Side-chain replacements in a nanobody against a GatB/YqeY domain-containing protein

The target was a GatB/YqeY domain-containing protein from Gammaproteobacteria.

Target sequence: MRMLLLLLPILIPPPLPAAFHACPTPHLGRSTQHVLAPRPPLKPTLRSHRMPLKQQLTDDMKAAMKSGDKHSLGVIRLINAAIKQKEVDERIELDDAAVIAVLDKMVKQRKDSVTQFEAAAREDLAQIEREEIVVIERYLPAKMGEAEIVAAIQTAMTETGASSPADIGKLMGALKPKLAGQADMGVLSTLVKQHLAG

Starting nanobody, numbered sequentially along the chain: QVQLVESGGGLVQAGGTLKLSCAASGSILGIYNMAWYRQAPGKQRELVASISYTGYTYYADSVKGRFTISKDNAENTLYLRMNSLKPEDTAVYYCKAARRLIGPIDDYWGQGTQVTVSS

A model of the two together, with the target as the first chain:
């Protein structure tokens, strides 16, 4: 709508200009209390964040190469190799859900290695595995906390009109598609029953 | 709609210690991956340290052994303890919270806090 252009100055005129001469130029930072708080460059974050995981992994690999982040680069290369292997073996292109399954497996394998190295008193090797998990988990959806699950249940009860134990199926049917892969289904089922019992 | 507010920056002499805090608006540290980034004038923003939602930590080589990332889920606050500070550590330090949802990425940045290390 172009009508916004008709009201260029909506605001009250600016304050008097006569006061500008008193403190216009912060000199050097003699007073360390004058913290610069430059806004972060938001160019990448101002765009839609609905990016396929494979594209995000590719972009992050390029960024790690440019910045010299050898650790992230090495782990991302392992991720991409695992994705490629599965795509070749199954003759498909993985969607985000399948990529997440690959990442989940990679984390599980490393957690098992941590346990084995801890049992062998090899903390040095366990730490290497933990550091790889940090990178891989950047790309995994975190599990929802109980408070988030309760909020989702309450929202769904309002949207579906569910209010009694007879409505469990309706409520779970609404919640499962939204929360699959993000919430523990046992915790969800328990909390749904609790909210409908009241 | 996570809000992140950094504090604890300032001027410190080389060899000194500083502790940065990042207060988050809500109980999110158990479900968001948290990180500290820094940006020196004329440089790219770089990862300093990160802590995953399950508590695993990573440090950039330039700070390993000197910096410690930690979090307090009850206080909903992320920390960066910086020991043995060098002039090269001078930068604006930013807190980041991120999680991957099925679908959109959910990233938030703080406004930054200045750290200046004098020689």
């Amino acid at each position: 709508m172009r009508m916004l252009l008709l009201l260029l100055p909506i605001l009250i005129p600016p304050p008097l200009p006569a006061a500008f001469h008193a403190c216009p130029t912060p000199h050097l930072g003699r007073s360390t209390q004058h913290v610069l708080a430059p806004r972060p460059p938001l160019k990448p974050t101002l765009r839609s964040h609905r990016m396929p995981l494979k594209q995000q992994l590719t972009d992050d690999m390029k960024a790690a190469m440019k910045s010299g982040d050898k650790h992230s680069l090495g782990v991302i290369r392992l991720i991409n190799a695992a994705i490629k292997q599965k795509e070749v073996d199954e003759r498909i292109e993985l969607d985000d859900a399948a990529v997440i399954a690959v990442l989940d497996k990679m984390v599980k394998q490393r957690k098992d290695s941590v346990t084995q190295f801890e049992a062998a008193a090899r903390e040095d090797l366990a730490q290497i595995e933990r550091e790889e998990i940090v990178v891989i988990e950047r790309y995994l959806p975190a599990k929802m906390g109980e408070a988030e699950i309760v909020a989702a249940i309450q929202t769904a009860m309002t949207e579906t009109g569910a209010s009694s134990p007879a409505d469990i199926g309706k409520l779970m049917g609404a919640l499962k598609p939204k929360l699959a892969g993000q919430a523990d289904m046992g915790v969800l089922s328990t909390l749904v029953k609790q909210h409908l019992a009241g | 709609q996570v809000q992140l507010v950094e504090s604890g920056g300032g001027l410190v002499q080389a060899g000194g210690t500083l502790k940065l805090s990042c207060a988050a608006s809500g109980s999110i540290l158990g479900i968001y991956n948290m990180a500290w980034y820094r940006q020196a004038p004329g440089k790219q923003r770089e990862l300093v340290a990160s802590i995953s939602y399950t508590g695993y930590t990573y440090y950039a080589d330039s700070v390993k052994g000197r910096f410690t990332i930690s979090k307090d889920n009850a206080e909903n606050t992320l920390y960066l303890r910086m020991n043995s500070l060098k002039p090269e550590d001078t930068a604006v330090y930013y807190c980041k919270a991120a999680r991957r949802l099925i679908g959109p990425i959910d990233d938030y940045w703080g406004q930054g806090t200045q750290v200046t290390v004098s020689s």

Every structure and every judgement of binding here came from computation, with no experimental measurement behind it.

The first variant combined I105E and D106I in the binder's CDR3 loop, and it came out behind the starting design in the prediction. The pair effectively exchanged a hydrophobic and an acidic position. Neither design could be placed reliably on the target, so no contacts explained the result.

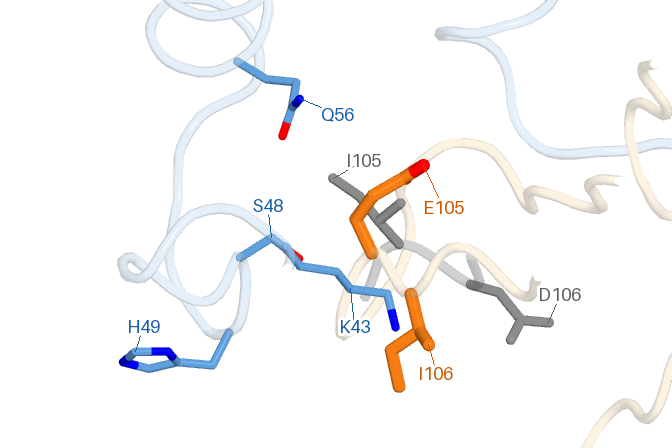
Binder replacements I105E and D106I near target K43, S48, H49 and Q56, with old side chains in gray, new ones in orange and target residues in blue. These views use one predicted model apiece and draw its polar contacts as dashes; the text follows the consensus of the predictions, so the two can differ.

Made from the starting design again, I31F in CDR1 and R100F in CDR3 were together expected to hurt. They added aromatic rings and removed a positive charge, but the binding geometry stayed uncertain and their effects could not be separated.

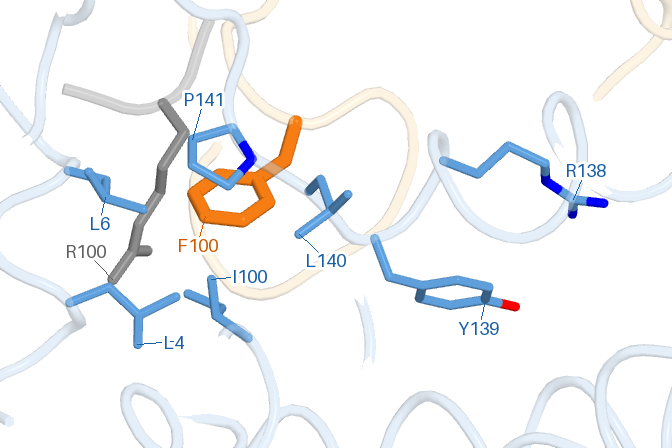
R100F with target L4, L6, I100, R138, Y139, L140 and P141, the old binder laid onto the new pose.

With S52I alone, in CDR2, the modelled interface deteriorated. A small hydroxyl side chain gave way to a branched hydrocarbon that cannot form hydrogen bonds, although no dependable structure showed whether size or polarity mattered.

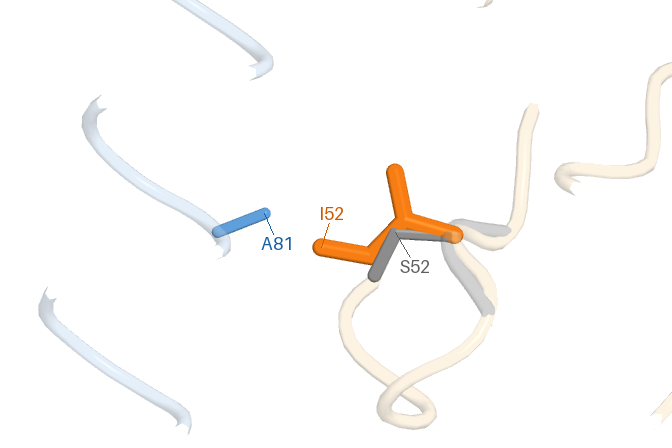
S52I with target A81, the old binder superimposed on the new pose.

The nearby replacement S50Y also came out behind in the prediction. Tyrosine kept a hydroxyl group but carried it on a bulky ring, and the binder still had no settled position on the target.

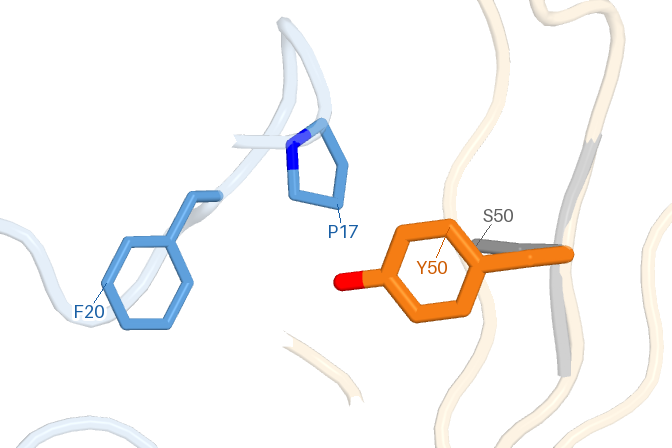
S50Y with target P17 and F20, the old binder superimposed on the new pose.

Y53N, which exchanged a CDR2 aromatic ring for a short amide, was expected to hurt. The smaller side chain offered less packing surface, a possible cause that the uncertain models could not confirm.

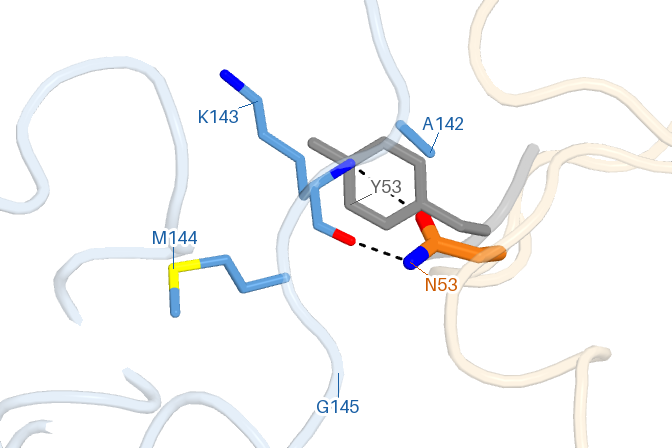
Y53N with target A142, K143, M144 and G145, the old binder laid onto the new pose.

R99S removed a long, positively charged side chain from CDR3, and the modelled interface deteriorated. There were again no trustworthy contacts to interpret, and the starting sequence remained the best design so far.

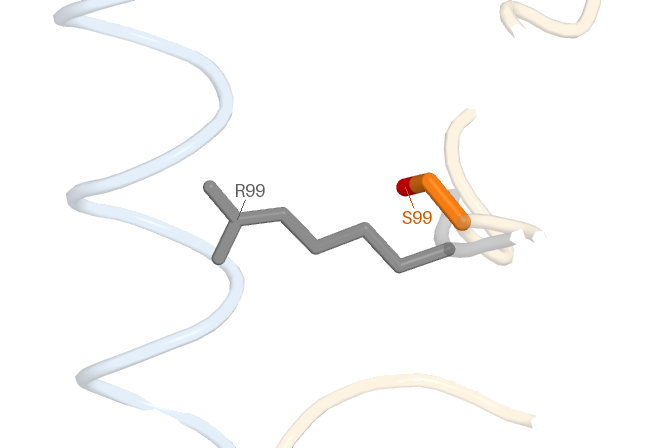
R99S, the old binder laid onto the new pose, with no target residue close enough to draw.

The next variant paired I31K in CDR1 with T54S in CDR2 and came out far ahead in the prediction. The binder now adopted a well-defined pose, in which its S54 hydrogen-bonded to target E137 and its K31 just grazed target A142. Serine retains threonine's hydroxyl without the methyl group, which may have eased its approach to the carboxylate. Lysine may have suited a partly exposed site better than isoleucine did. Neither replacement was tested alone, so the credit belonged to the pair, and both were carried forward.

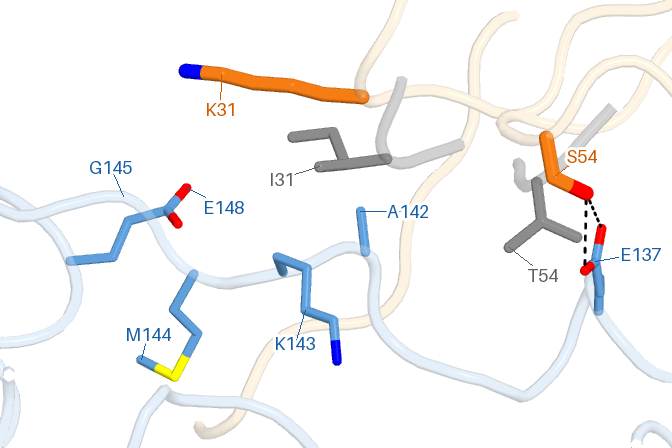
I31K and T54S with target E137, A142, K143, M144, G145 and E148.

On this new background, S52G was expected to hurt. Binder S52 had rested against target E137 and hydrogen-bonded to it, whereas glycine made no lasting contact and the binder took up a different pose. Since isoleucine had also fared worse here, a reasonable inference was that the position needed a hydroxyl for the glutamate, and that small size alone was not enough.

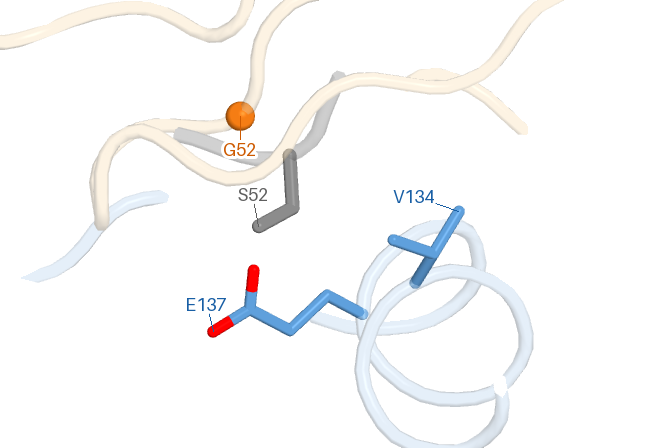
S52G with target V134 and E137.

When Y53R was combined with I105S, the modelled interface deteriorated sharply. In the best design so far, binder Y53 lay against target E137 and A142, while binder I105 only brushed target Q56. The variant had no reliable pose. Loss of the tyrosine's flat packing surface seemed the likelier cause, in keeping with Y53N, but I105S could have contributed.

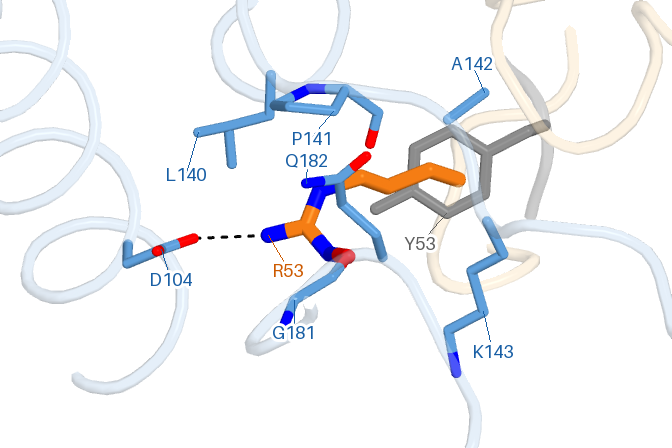
Y53R with target D104, L140, P141, A142, K143, G181 and Q182.

A variant carrying N33D in CDR1 and Y108F in CDR3 came out behind in the prediction. Binder N33 had formed a hydrogen bond to the backbone of target E137, while D33 made only a glancing contact with target R138. Aspartate lacks the amide's hydrogen-bond donor and brings negative charge near that glutamate, which could explain the loss. Neither aromatic residue at binder position 108 engaged the target steadily, though this did not rule out an effect.

The pose also shifted. The backbone of binder T57 gained a hydrogen bond to target Q127, binder R100 gained one to the backbone of target L140, and binder L101 settled against target Y139. These additions evidently did not compensate, and the variant was set aside.

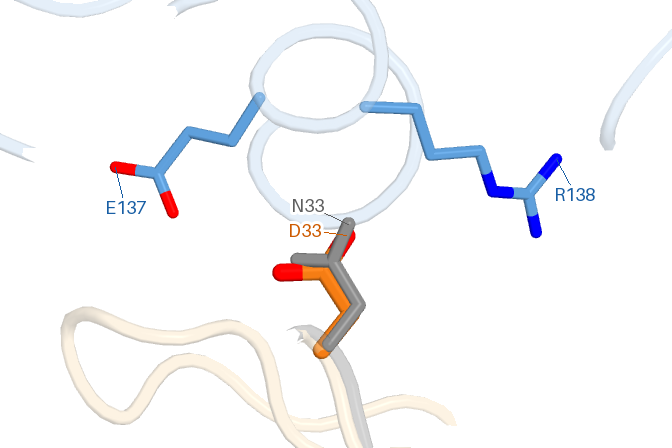
N33D with target E137 and R138, the old binder superimposed on the new pose.

S54H and Y56D, both in CDR2, were together expected to hurt badly. Binder S54 had hydrogen-bonded to target E137, and binder Y56 had nestled against target K111, R130 and I133. After the replacements, the binder could no longer be placed with confidence. Histidine may have been too large for the serine's site, and aspartate, despite the basic residues nearby, could not cover their hydrocarbon stems or the isoleucine as a ring could. Either change might have been responsible.

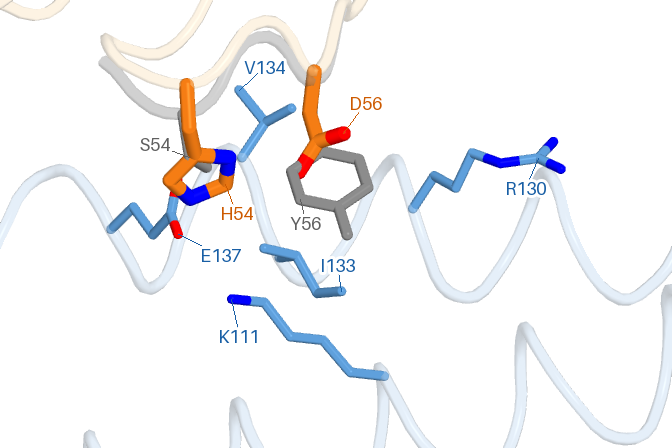
S54H and Y56D with target K111, R130, I133, V134 and E137, the variant laid onto the earlier design's pose.

D106I on its own came out about level with the best design so far in the prediction, and it was not kept. The pose moved, but neither aspartate nor isoleucine held a steady contact with the target. This hinted that I105E had been the costly half of the first variant, although that comparison had a different background.

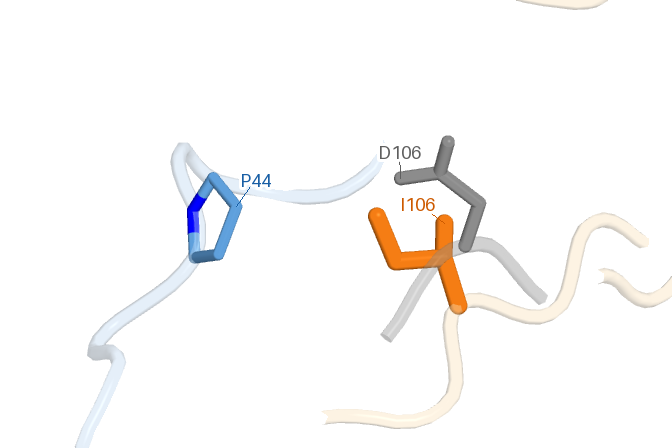
D106I with target P44, the old binder superimposed on the new pose.

The combination of Y53L and R100L came out far behind in the prediction. Binder Y53 had packed against target E137 and A142, while binder R100 had lain along target L53 and Y139 and hydrogen-bonded to target Q56. With the leucines, no convincing pose remained. Leucine offers neither a flat ring nor arginine's reach and polar tip, so hydrophobicity alone appeared insufficient at one or both sites.

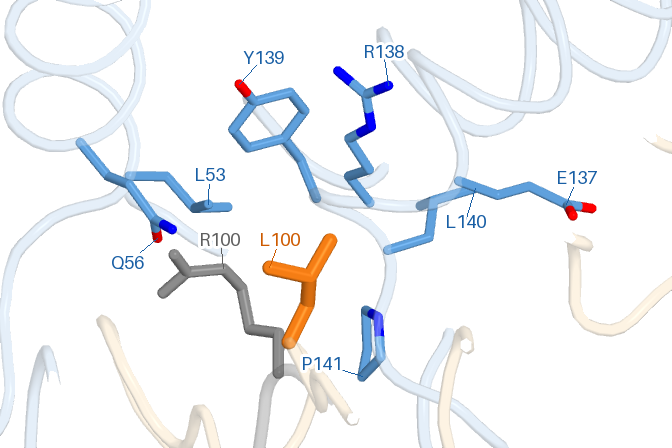
R100L with target L53, Q56, E137, R138, Y139, L140 and P141, the variant laid onto the earlier design's pose.

With Y56R and R100Y, the modelled interface deteriorated severely. The binder lost its defined placement, in which its Y56 had met target K111, R130 and I133 and its R100 had met target L53, Q56 and Y139. An arginine at position 56 could have been repelled by the basic target residues, and a rigid tyrosine at 100 may have been unable to follow arginine's path. The two effects were not isolated.

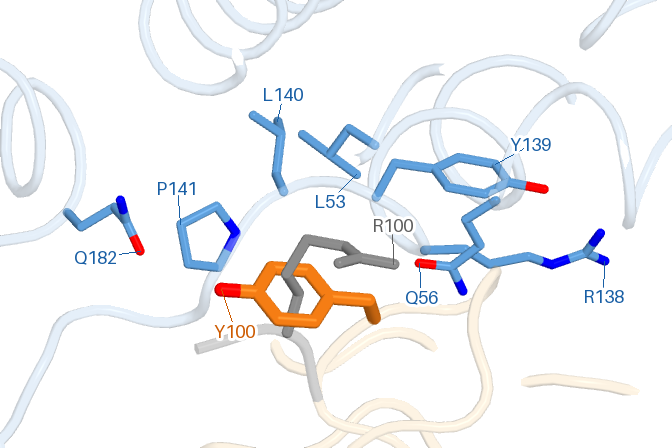
R100Y with target L53, Q56, R138, Y139, L140, P141 and Q182, the variant laid onto the earlier design's pose.

P104T changed a single CDR3 residue, and the modelled interface improved greatly. Proline had made no persistent contact, whereas threonine packed against H49 and R50 in a strand of the target. As the pose shifted, binder G103 formed a backbone-to-backbone hydrogen bond with target M51. Binder R100 gained a hydrogen bond to the backbone of that methionine and a salt bridge with target D96. Proline restricts the backbone, while threonine favors extended conformations, so the replacement plausibly let the loop lie alongside the target strand. It was kept.

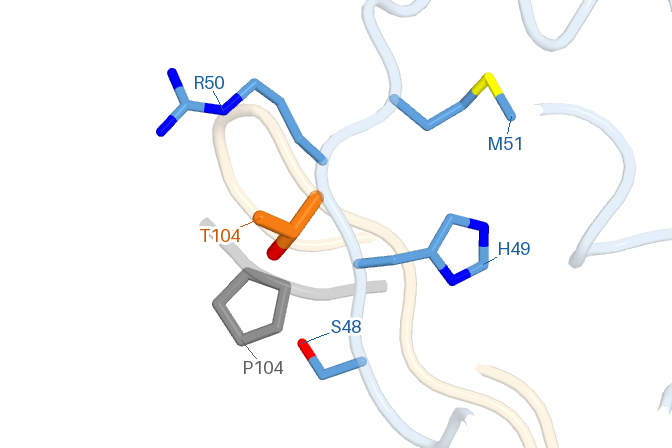
P104T with target S48, H49, R50 and M51, the old binder laid onto the new pose.

The best design overall carried I31K, T54S and P104T. It came out far ahead of the starting nanobody in the prediction, with a confidently modelled interface.

Final sequence: QVQLVESGGGLVQAGGTLKLSCAASGSILGKYNMAWYRQAPGKQRELVASISYSGYTYYADSVKGRFTISKDNAENTLYLRMNSLKPEDTAVYYCKAARRLIGTIDDYWGQGTQVTVSS

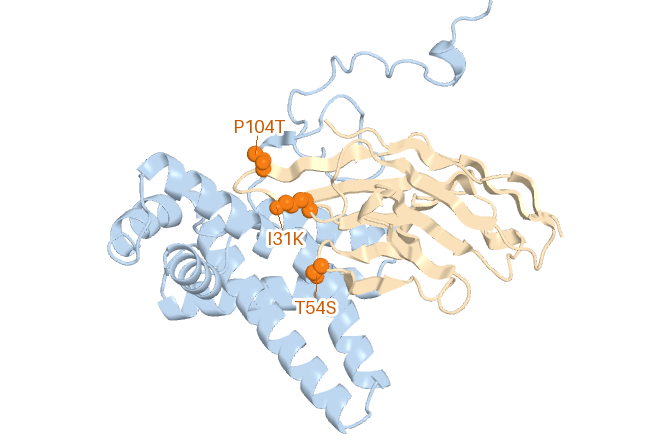
The whole final complex, with the target in pale blue, the binder in pale orange and the side chains that differ from the start as orange spheres.

Taken together, the predictions favored a binder that surrounded target E137 with compact hydrogen-bonding side chains: serines at 52 and 54, and N33 for its backbone. They favored aromatic packing beside these, with binder Y53 against target E137, P141 and A142, and binder Y56 against target K111, R130 and I133. In the final model, binder K31 formed a salt bridge with target E148. Binder Y58 rested on target H71, E131 and V134, and framework K64 paired with target E131, although neither of those binder positions was varied.

In CDR3, the predictions favored arginine at 100, able to pack against target L53, Y139 and L140 while bonding to target M51, Q56 and D96. They also favored threonine over proline at 104, with the flanking binder G103 and I105 pairing backbone to backbone with target M51 and H49, respectively. They disfavored removing the hydroxyl at 52, the ring at 53 or the arginine at 99, and placing tyrosine at 50. On the weaker evidence of paired replacements, they also argued against acidic residues at 33 or 105, histidine at 54, a charge of either sign at 56, and hydrophobic or aromatic substitutes for R100.